# Design review: a minibinder against a terminase ATPase domain protein

The starting design is a 73-residue minibinder made of two helices followed by two strands. Its target is a terminase large subunit-like ATPase domain-containing protein, and the sequence here may be just one domain of it.

Target: MTSVKIPDMYEQLLDIPEKYKDDAYKYCVMVLSGTYVACEDTVNACIRHLKDIQRITSDDTFPYVYKPKRANKVIKFMEMLPDTKGKVHKLGLFQRFIVSMVRGWFNENDYLRFRKAYITMARKNGKICLNNQKWLFVIGENR

Starting design: MSLQEQFQLAAKEALKLFNAGEDLDEKYEKKIYKKWKKLVKEAEKQFGDDDDAEVAAVKLEADDGSIVIVRKN

Computed backbone of the complex, before any changes:
């Protein structure tokens, strides 16, 4: 059993089907518990994700679905791509949450819910970062 | 075609396989991996071998116009 404590105000957000308790969910738990320090925007994104998952079954007018297997395929592909030194790296929970938001949410026509993504990279002065190239296909405009 | 454009095309090609609903085909996975490795070596030649930048933030726009922001602290 995890020892992570969730504030009472967030506890009901964790009541979602087991099939949605993926790495994006784990990231939300780490943020809402305060284990990961996160700004208000990211806290709100986590709350929204969990509330939206609850709406899939509780709200007949909610036109979106979450497909964690679709996001996981993208994550695994990214983790197979080598860096400039030929090494592969696992994505952290923050990155897995981002990929899950971009590639795991779909509308009723099976197109991506989030059709535009604008990404900001932290990088060294003036250098072209190869890691930016890995993220281009995650945020690609094809949806 | 620029190196960045070549990476974009390789990534879009790979995602077509994932978006078609197929399980990863080991043969196609190896083909894409080999193509990516070739592009990585070309990038190292042009720009060096340093790649320590990480995603800091994303702004997502849904098809209903709503916006989600995720930022790393």
């Amino acid at each position: 059993m995890t020892s992570v404590k969730i504030p009472d105000m967030y506890e009901q957000l964790l009541d979602i089907p087991e099939k949605y308790k993926d790495d994006a969910y784990k990231y939300c738990v780490m943020v809402l518990s305060g284990t990961y320090v996160a700004c208000e925007d990211t806290v709100n994104a986590c709350i929204r994700h969990l509330k939206d998952i609850q709406r899939i079954t509780s709200d007949d007018t909610f036109p979106y679905v979450y497909k964690p297997k679709r996001a996981n395929k993208v994550i695994k592909f990214m983790e197979m791509l080598p860096d400039t030194k030929g090494k592969v790296h696992k994505l952290g929970l923050f990155q897995r949450f981002i990929v899950s938001m971009v590639r795991g949410w779909f509308n009723e026509n099976d197109y991506l819910r989030f059709r535009k993504a604008y990404i900001t990279m932290a990088r060294k002065n003036g250098k072209i970062c190869l890691n930016n190239q890995k993220w281009l296909f995650v945020i690609g405009e094809n949806r | 075609m620029s190196l960045q454009e070549q990476f974009q095309l390789a990534a879009k090609e790979a995602l077509k396989l994932f978006n078609a609903g197929e399980d990863l085909d080991e043969k196609y996975e190896k083909k894409i991996y080999k193509k990516w490795k070739k592009l990585v070596k070309e990038a190292e030649k042009q720009f060096g071998d340093d790649d320590d930048a990480e995603v800091a933030a994303v702004k997502l726009e849904a098809d209903d116009g709503s916006i989600v922001i995720v930022r790393k602290n």

All structures and effects on binding described here are computed predictions, and none comes from a laboratory measurement.

The binder's helices lie across a largely hydrophobic target surface that includes F77, P82, L130 and F137. Its first strand, residues 54 to 62, pairs with the target backbone between R115 and A122. Its second strand runs past target D41, R48, F94 and F97.

Each mutation is made in the binder, on the best design so far, called the working design, and each mutant is compared with that design.

## L24->W

Binder L24, in the loop between the helices, has no steady contact with the target. Probably, L24->W leaves the binder holding the target about as tightly in the model. The tryptophan reaches target K73, but that contact apparently adds little, and the mutation is not kept.

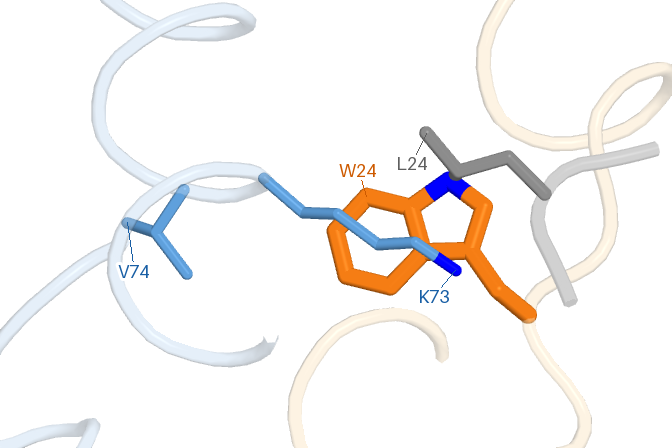
L24->W near target K73 and V74, with the old binder laid onto the new pose, the old side chain in gray, the new one in orange and target residues in blue. Throughout, dashed lines are the polar contacts of just the one model drawn; the text goes by what most predictions agree on, which may be fewer bonds.

## E29->K

Binder E29, in the second helix, rests against target M80. E29->K makes predicted binding little different. The lysine has no lasting target contact, while the binder's first helix picks up contacts with target F77, Q133 and F137. The touch on target M80 seems dispensable or easily offset. Glutamate stays.

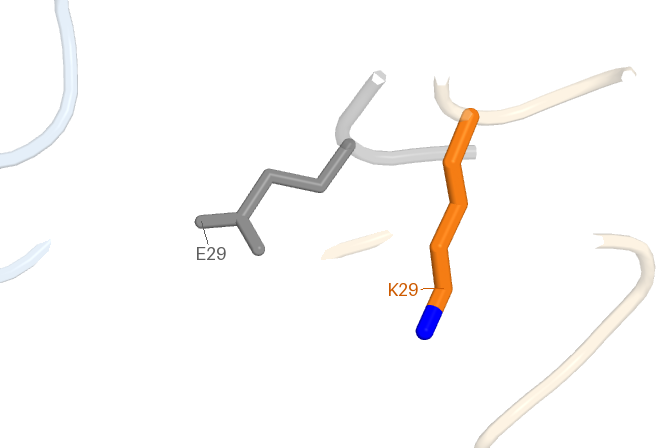
E29->K, with the old binder laid onto the new pose and no target residue close enough to draw.

## L60->V

Binder L60 points from the first strand into a pocket formed by target M101, V102, F114 and A117. Of the two, the working design and the L60->V mutant, the better predicted binder is the working design. Valine keeps the other pocket contacts but falls short of target V102, so it likely leaves hydrophobic space unfilled. Leucine stays.

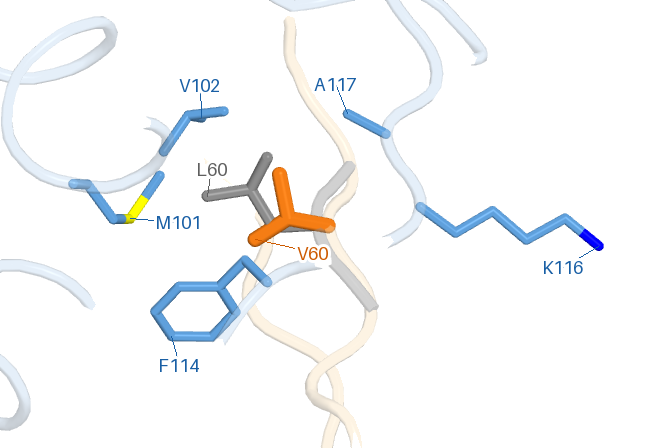
L60->V among target M101, V102, F114, K116 and A117.

## D52->K

Binder D52, in the acidic loop before the first strand, touches target K124. Predicted binding by the D52->K mutant resembles that of the working design. The new lysine loses that contact, as might be expected of like charges, which suggests the pairing contributes little. The mutation is not kept.

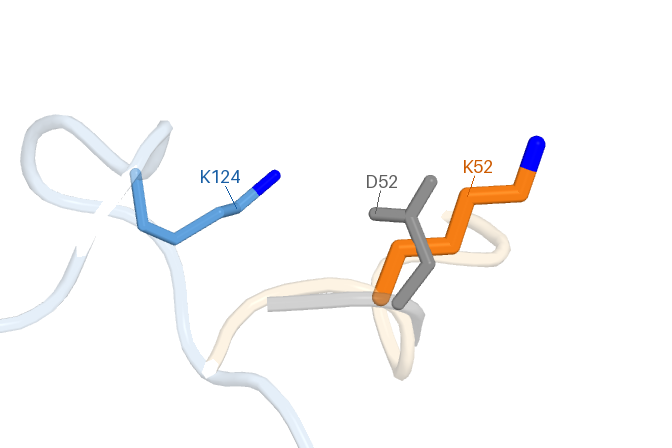
D52->K beside target K124.

## L15->N

Binder L15, in the first helix, lies against target F137. L15->N is expected to raise affinity for the target, and this mutant becomes the working design. The asparagine forms a hydrogen bond with target R103, and so does binder N19, a helical turn away. Some contacts elsewhere lapse, including that of binder Y33 with target M80. The likely advantage is that an amide can accept a hydrogen bond from arginine, which leucine cannot do.

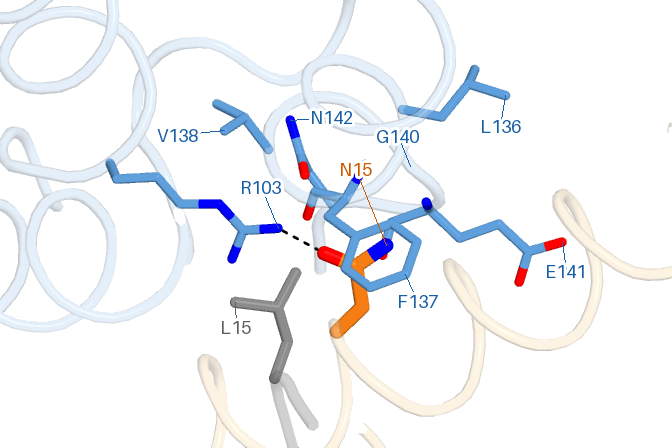
L15->N with nearby target residues, including R103, L136, F137 and E141.

## L3->Y

Binder L3, near the start of the first helix, has no steady partner on the target at this stage. Probably, L3->Y leaves the binder holding the target less tightly in the model. The tyrosine reaches target Q133, and binder V55 regains contact with target I98. These added contacts do not explain the decline. Leucine stays.

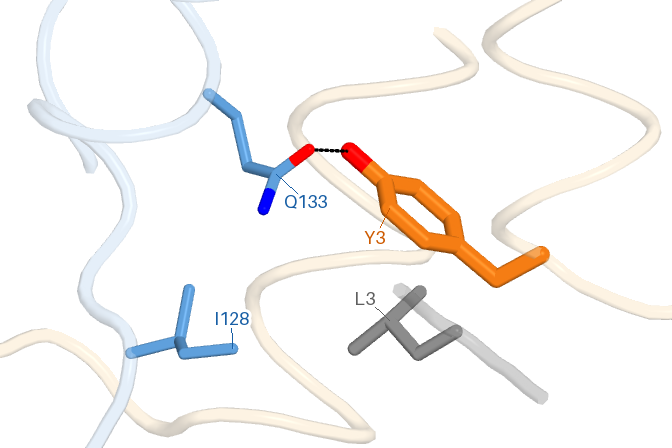
L3->Y near target I128 and Q133.

## D63->Q

Binder D63, in the turn between the strands, forms hydrogen bonds with target Y64 and N107 and pairs its backbone with target R113. D63->Q makes computed binding much the same. Glutamine gives up target Y64, keeps the bonds to N107 and R113, and leans against R115. The retained bonds may be enough to hold the turn. Aspartate stays.

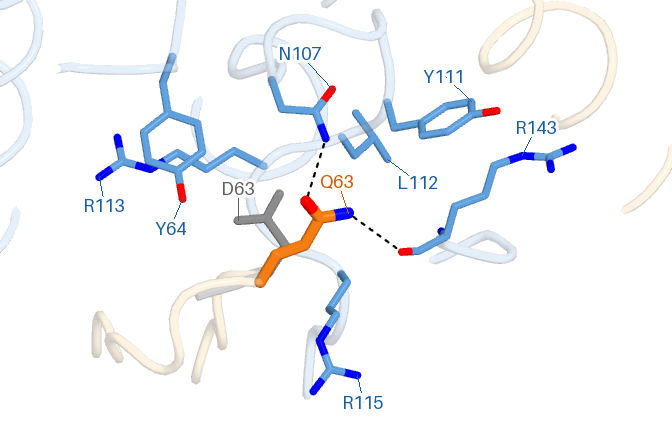
D63->Q with surrounding target residues, including Y64, N107, R113 and R115.

## E22->D

Binder E22, in the loop between the helices, only grazes target K73. Of the two, the working design and the E22->D mutant, the better predicted binder is the mutant. Aspartate has the same charge on a shorter side chain and likewise just brushes target K73. Elsewhere, binder Y33 regains target M80 and binder K12 loses target E141. The contacts offer no clear explanation, though the loop's preferred shape may change. E22->D joins L15->N in the working design.

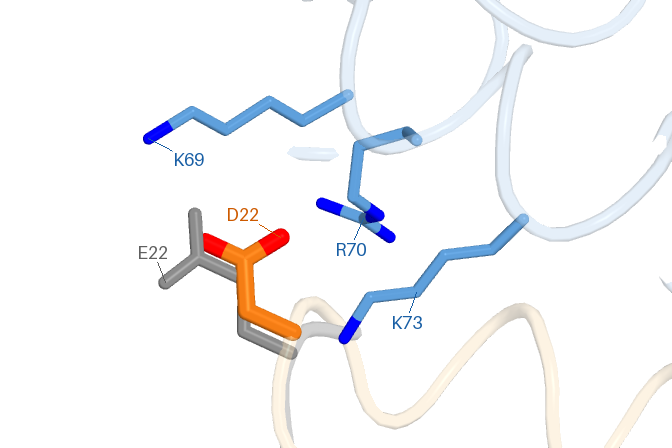
E22->D near target K69, R70 and K73.

## S66->W

Binder S66, in the second strand, forms a hydrogen bond with target R48. Predicted binding by the S66->W mutant trails that of the working design by a wide margin. The tryptophan lies against target Y118 instead, binder D64 takes up target R48, and binder L3 and F7 both lose target I128. Such distant changes suggest that the large ring cannot fit the serine's place and shifts the pose. Serine stays.

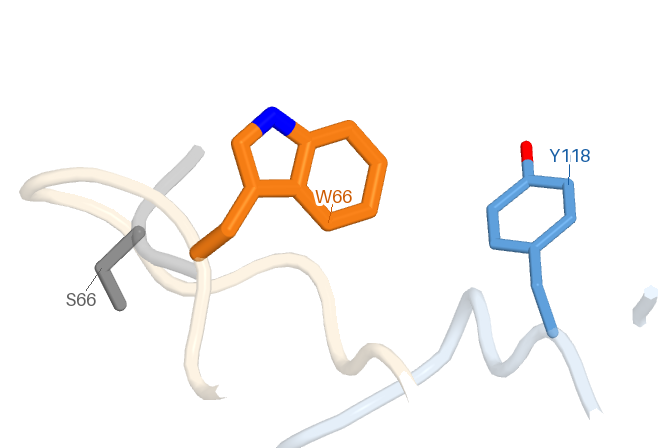
S66->W beside target Y118, with the old binder laid onto the new pose.

## E61->N

Binder E61, in the first strand, pairs its backbone with target R115 and K116 and lies along target K116 and Y118. E61->N is expected to lower affinity for the target sharply. The asparagine loses all of these contacts and merely skims target R48, while binder L3, F7 and F47 come away from target I128. Asparagine is short and generally a poor strand former, so it may undermine the pairing. Glutamate stays.

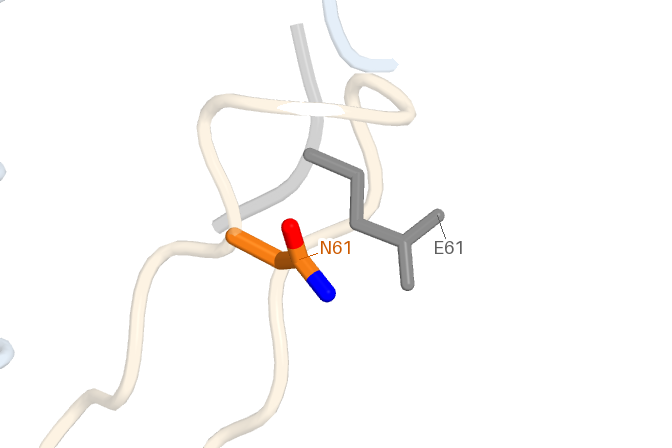
E61->N, with the old binder laid onto the new pose and no target residue near enough to show.

## E5->K

Binder E5, in the first helix, makes no consistent target contact. Probably, E5->K leaves the modelled binder holding the target about as tightly. The lysine finds no partner either, so charge here seems to matter little. The mutation is not kept.

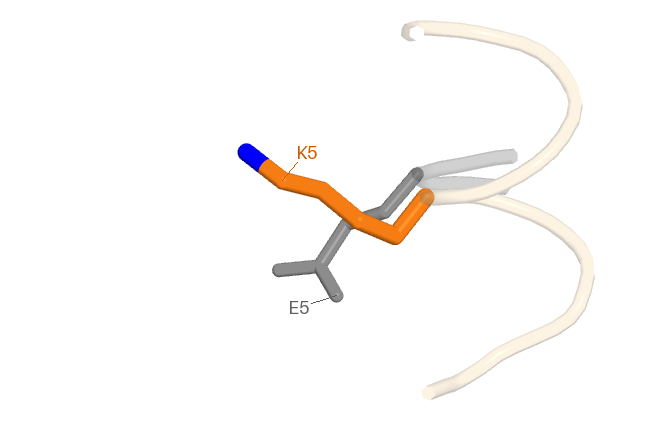
E5->K, with no target residue close enough to draw.

## Y33->W

Binder Y33, in the second helix, sits against target M80, L81 and P82. Y33->W makes predicted binding weaker. Tryptophan still touches target M80 and P82 and adds a hydrogen bond to the M80 backbone, but it loses L81. Binder F7 also loses target I128. The larger ring may seat the helices less well, outweighing the new bond. Tyrosine stays.

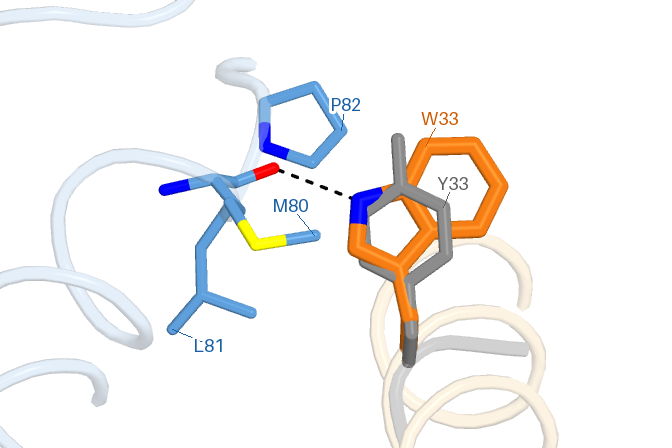
Y33->W against target M80, L81 and P82.

## E61->W

Binder E61 still pairs with the backbone of target R115 and K116 and touches target K116 and Y118. Of the two, the working design and the E61->W mutant, neither is clearly the better predicted binder. Tryptophan preserves the backbone bonds and covers target K116, A117 and Y118. Taken with the asparagine result, this suggests that the position needs to support strand pairing and does not need a negative charge. Glutamate stays.

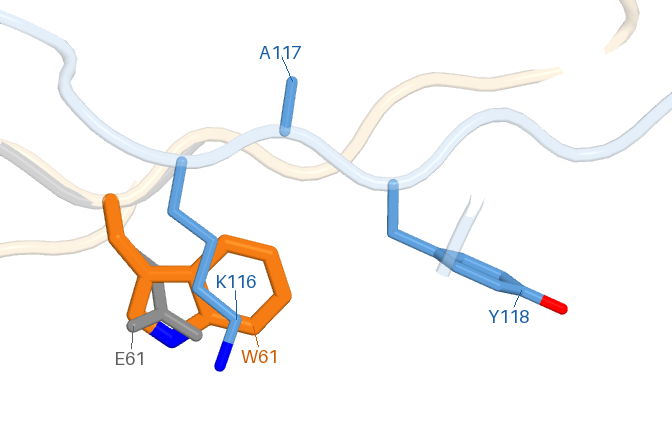
E61->W along target K116, A117 and Y118.

## L24->W on the L15->N/E22->D design

In the present working design, binder loop residue L24 touches target K73. Predicted binding by the L24->W mutant surpasses that of the working design. The tryptophan spans target K73 and F77, binder L17 also gains F77, and binder V55 gains target F94. The ring plausibly completes a hydrophobic cluster around target F77, which it does not contact in the earlier, neutral mutant. The intervening mutations may position it better, though their separate roles are untested. The working design now carries L15->N/E22->D/L24->W.

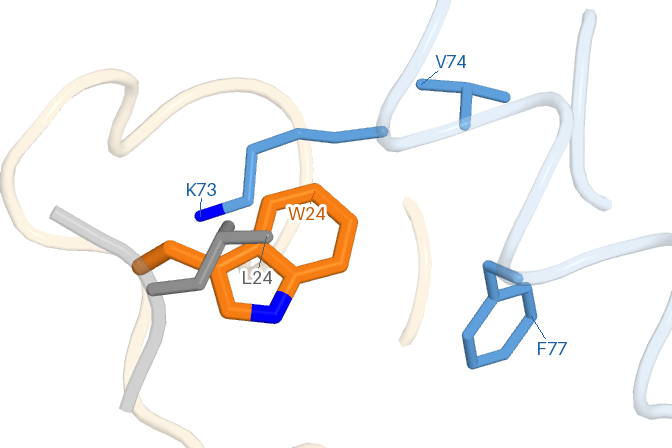
L24->W beside target K73, V74 and F77.

## L60->R

Binder L60 now contacts target V102, F114 and A117 from the first strand. L60->R is expected to lower affinity for the target greatly. Arginine touches the same residues and target M101 as well, while nearby binder D63 loses target Y64 and forms a salt bridge with target R115. The probable cost is burying a charge among nonpolar side chains. Together with the valine result, this points to a pocket that needs both reach and hydrophobicity. Leucine stays.

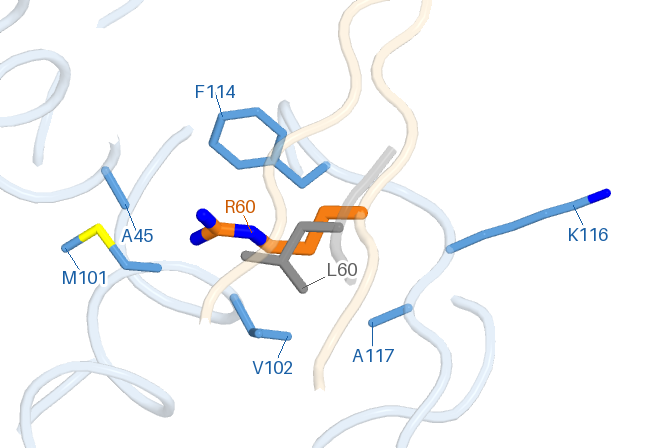
L60->R among target residues including M101, V102, F114 and A117.

## V70->L

Binder V70, in the second strand, nestles against target F94 and F97. Probably, V70->L leaves the binder holding the target about as tightly in the model. Leucine keeps both rings and extends to target I98. The site appears to have room for the extra carbon without rewarding it. Valine stays.

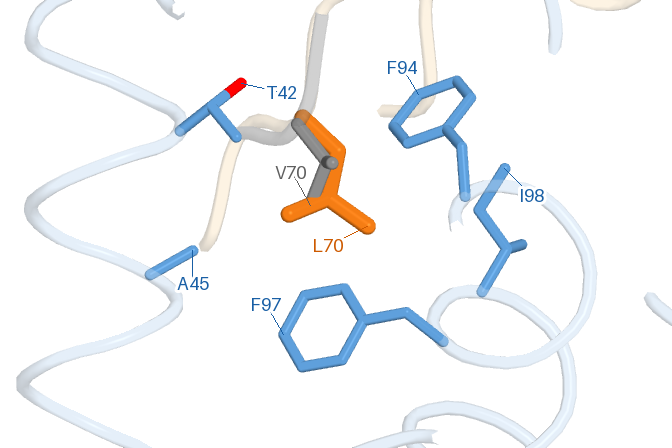
V70->L near target T42, A45, F94, F97 and I98.

## L17->I

Binder L17, in the first helix, touches target F77. L17->I makes computed binding weaker. Isoleucine has no steady target contact, binder W24 loses target F77, and binder Y33 loses its hydrogen bond to that residue's backbone, although binder I32 gains target F137. Branching closer to the backbone likely gives the side chain a shape that unsettles the cluster. Leucine stays.

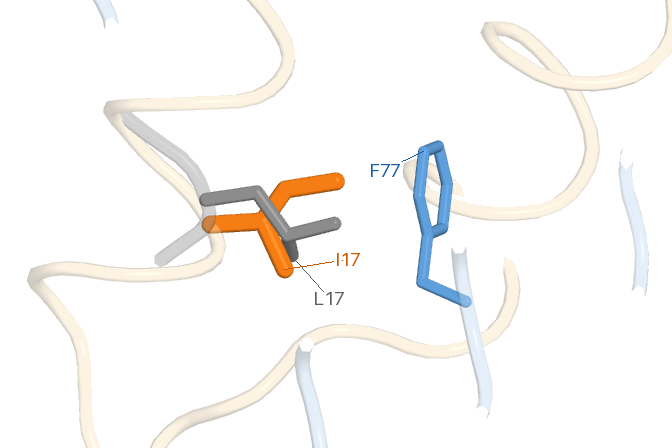
L17->I beside target F77.

## K72->G

Binder K72, at the end of the second strand, lies against target F94. Of the two, the working design and the K72->G mutant, neither is predicted to bind appreciably better. Glycine hardly reaches target F94, while contacts appear elsewhere, including a salt bridge from binder D22 to target R70. The lysine's contribution seems small or compensated. The mutation is not kept.

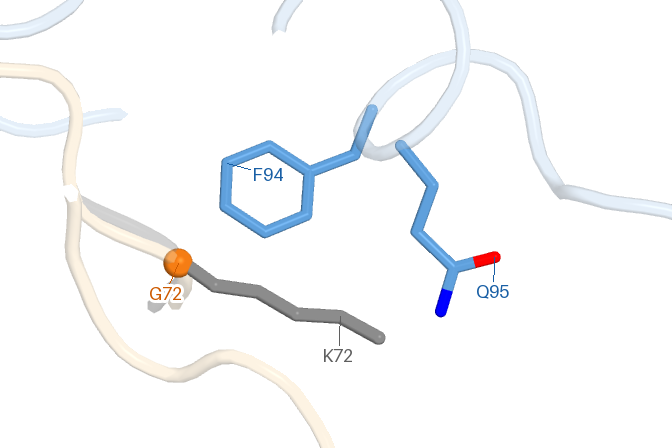
K72->G near target F94 and Q95.

## V70->I

Binder V70 still rests on target F94 and F97. Predicted binding by the V70->I mutant resembles that of the working design. Isoleucine adds contacts with target I98 and M101 but, like leucine, brings no clear benefit. Valine probably already covers the surface that matters, and it stays.

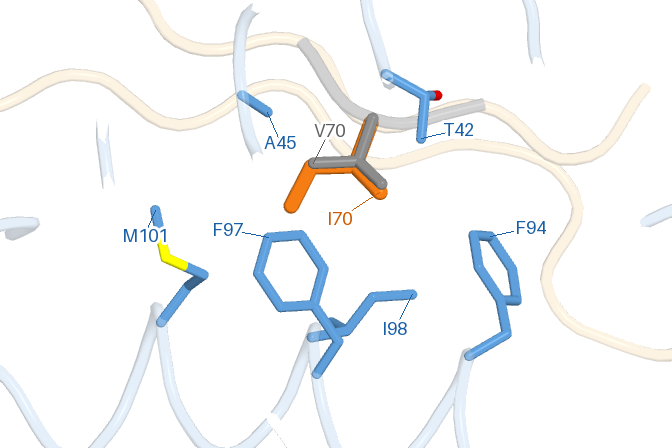
V70->I near target T42, A45, F94, F97, I98 and M101.

## L15->N/E22->D/L24->W and what the target wants

The best design overall carries L15->N/E22->D/L24->W. It is predicted to bind far better than the starting design, and its interface is modelled with confidence.

Final design: MSLQEQFQLAAKEANKLFNAGDDWDEKYEKKIYKKWKKLVKEAEKQFGDDDDAEVAAVKLEADDGSIVIVRKN

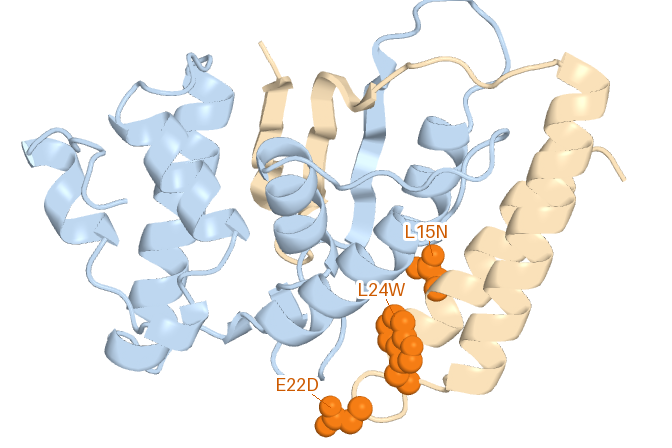
The whole final complex, with the target in pale blue, the binder in pale orange and the side chains of L15->N/E22->D/L24->W as orange spheres.

The predictions favor a binder whose first strand stays paired with the target between R115 and A122, and all the largest predicted losses come from mutations in the strands. Binder position 60 does best with leucine, hydrophobic and long enough to reach target V102. Binder position 61 accepts glutamate or tryptophan, both of which preserve the pairing. Binder position 66 favors a small serine bonded to target R48, while position 70 takes valine, leucine or isoleucine about equally.

On the helical side, the predictions favor surrounding target F77 with binder L17, W24 and Y33, and offering target R103 a hydrogen bond acceptor through binder N15. Aspartate is preferred to glutamate at binder position 22, for unclear reasons. Binder F18, W36, V55 and R71 also carry much of the modelled interface, but no mutant tests them.

The changes the predictions argue against are a shorter or charged residue at binder position 60, asparagine at 61, a bulky ring at 66, isoleucine at 17, tryptophan at 33 and tyrosine at 3. Charge reversals at binder positions 5, 29 and 52 make little predicted difference. Extra contacts alone are a poor guide, since several mutants gain them without improving, and a mutation that is neutral in one background can be favored in another.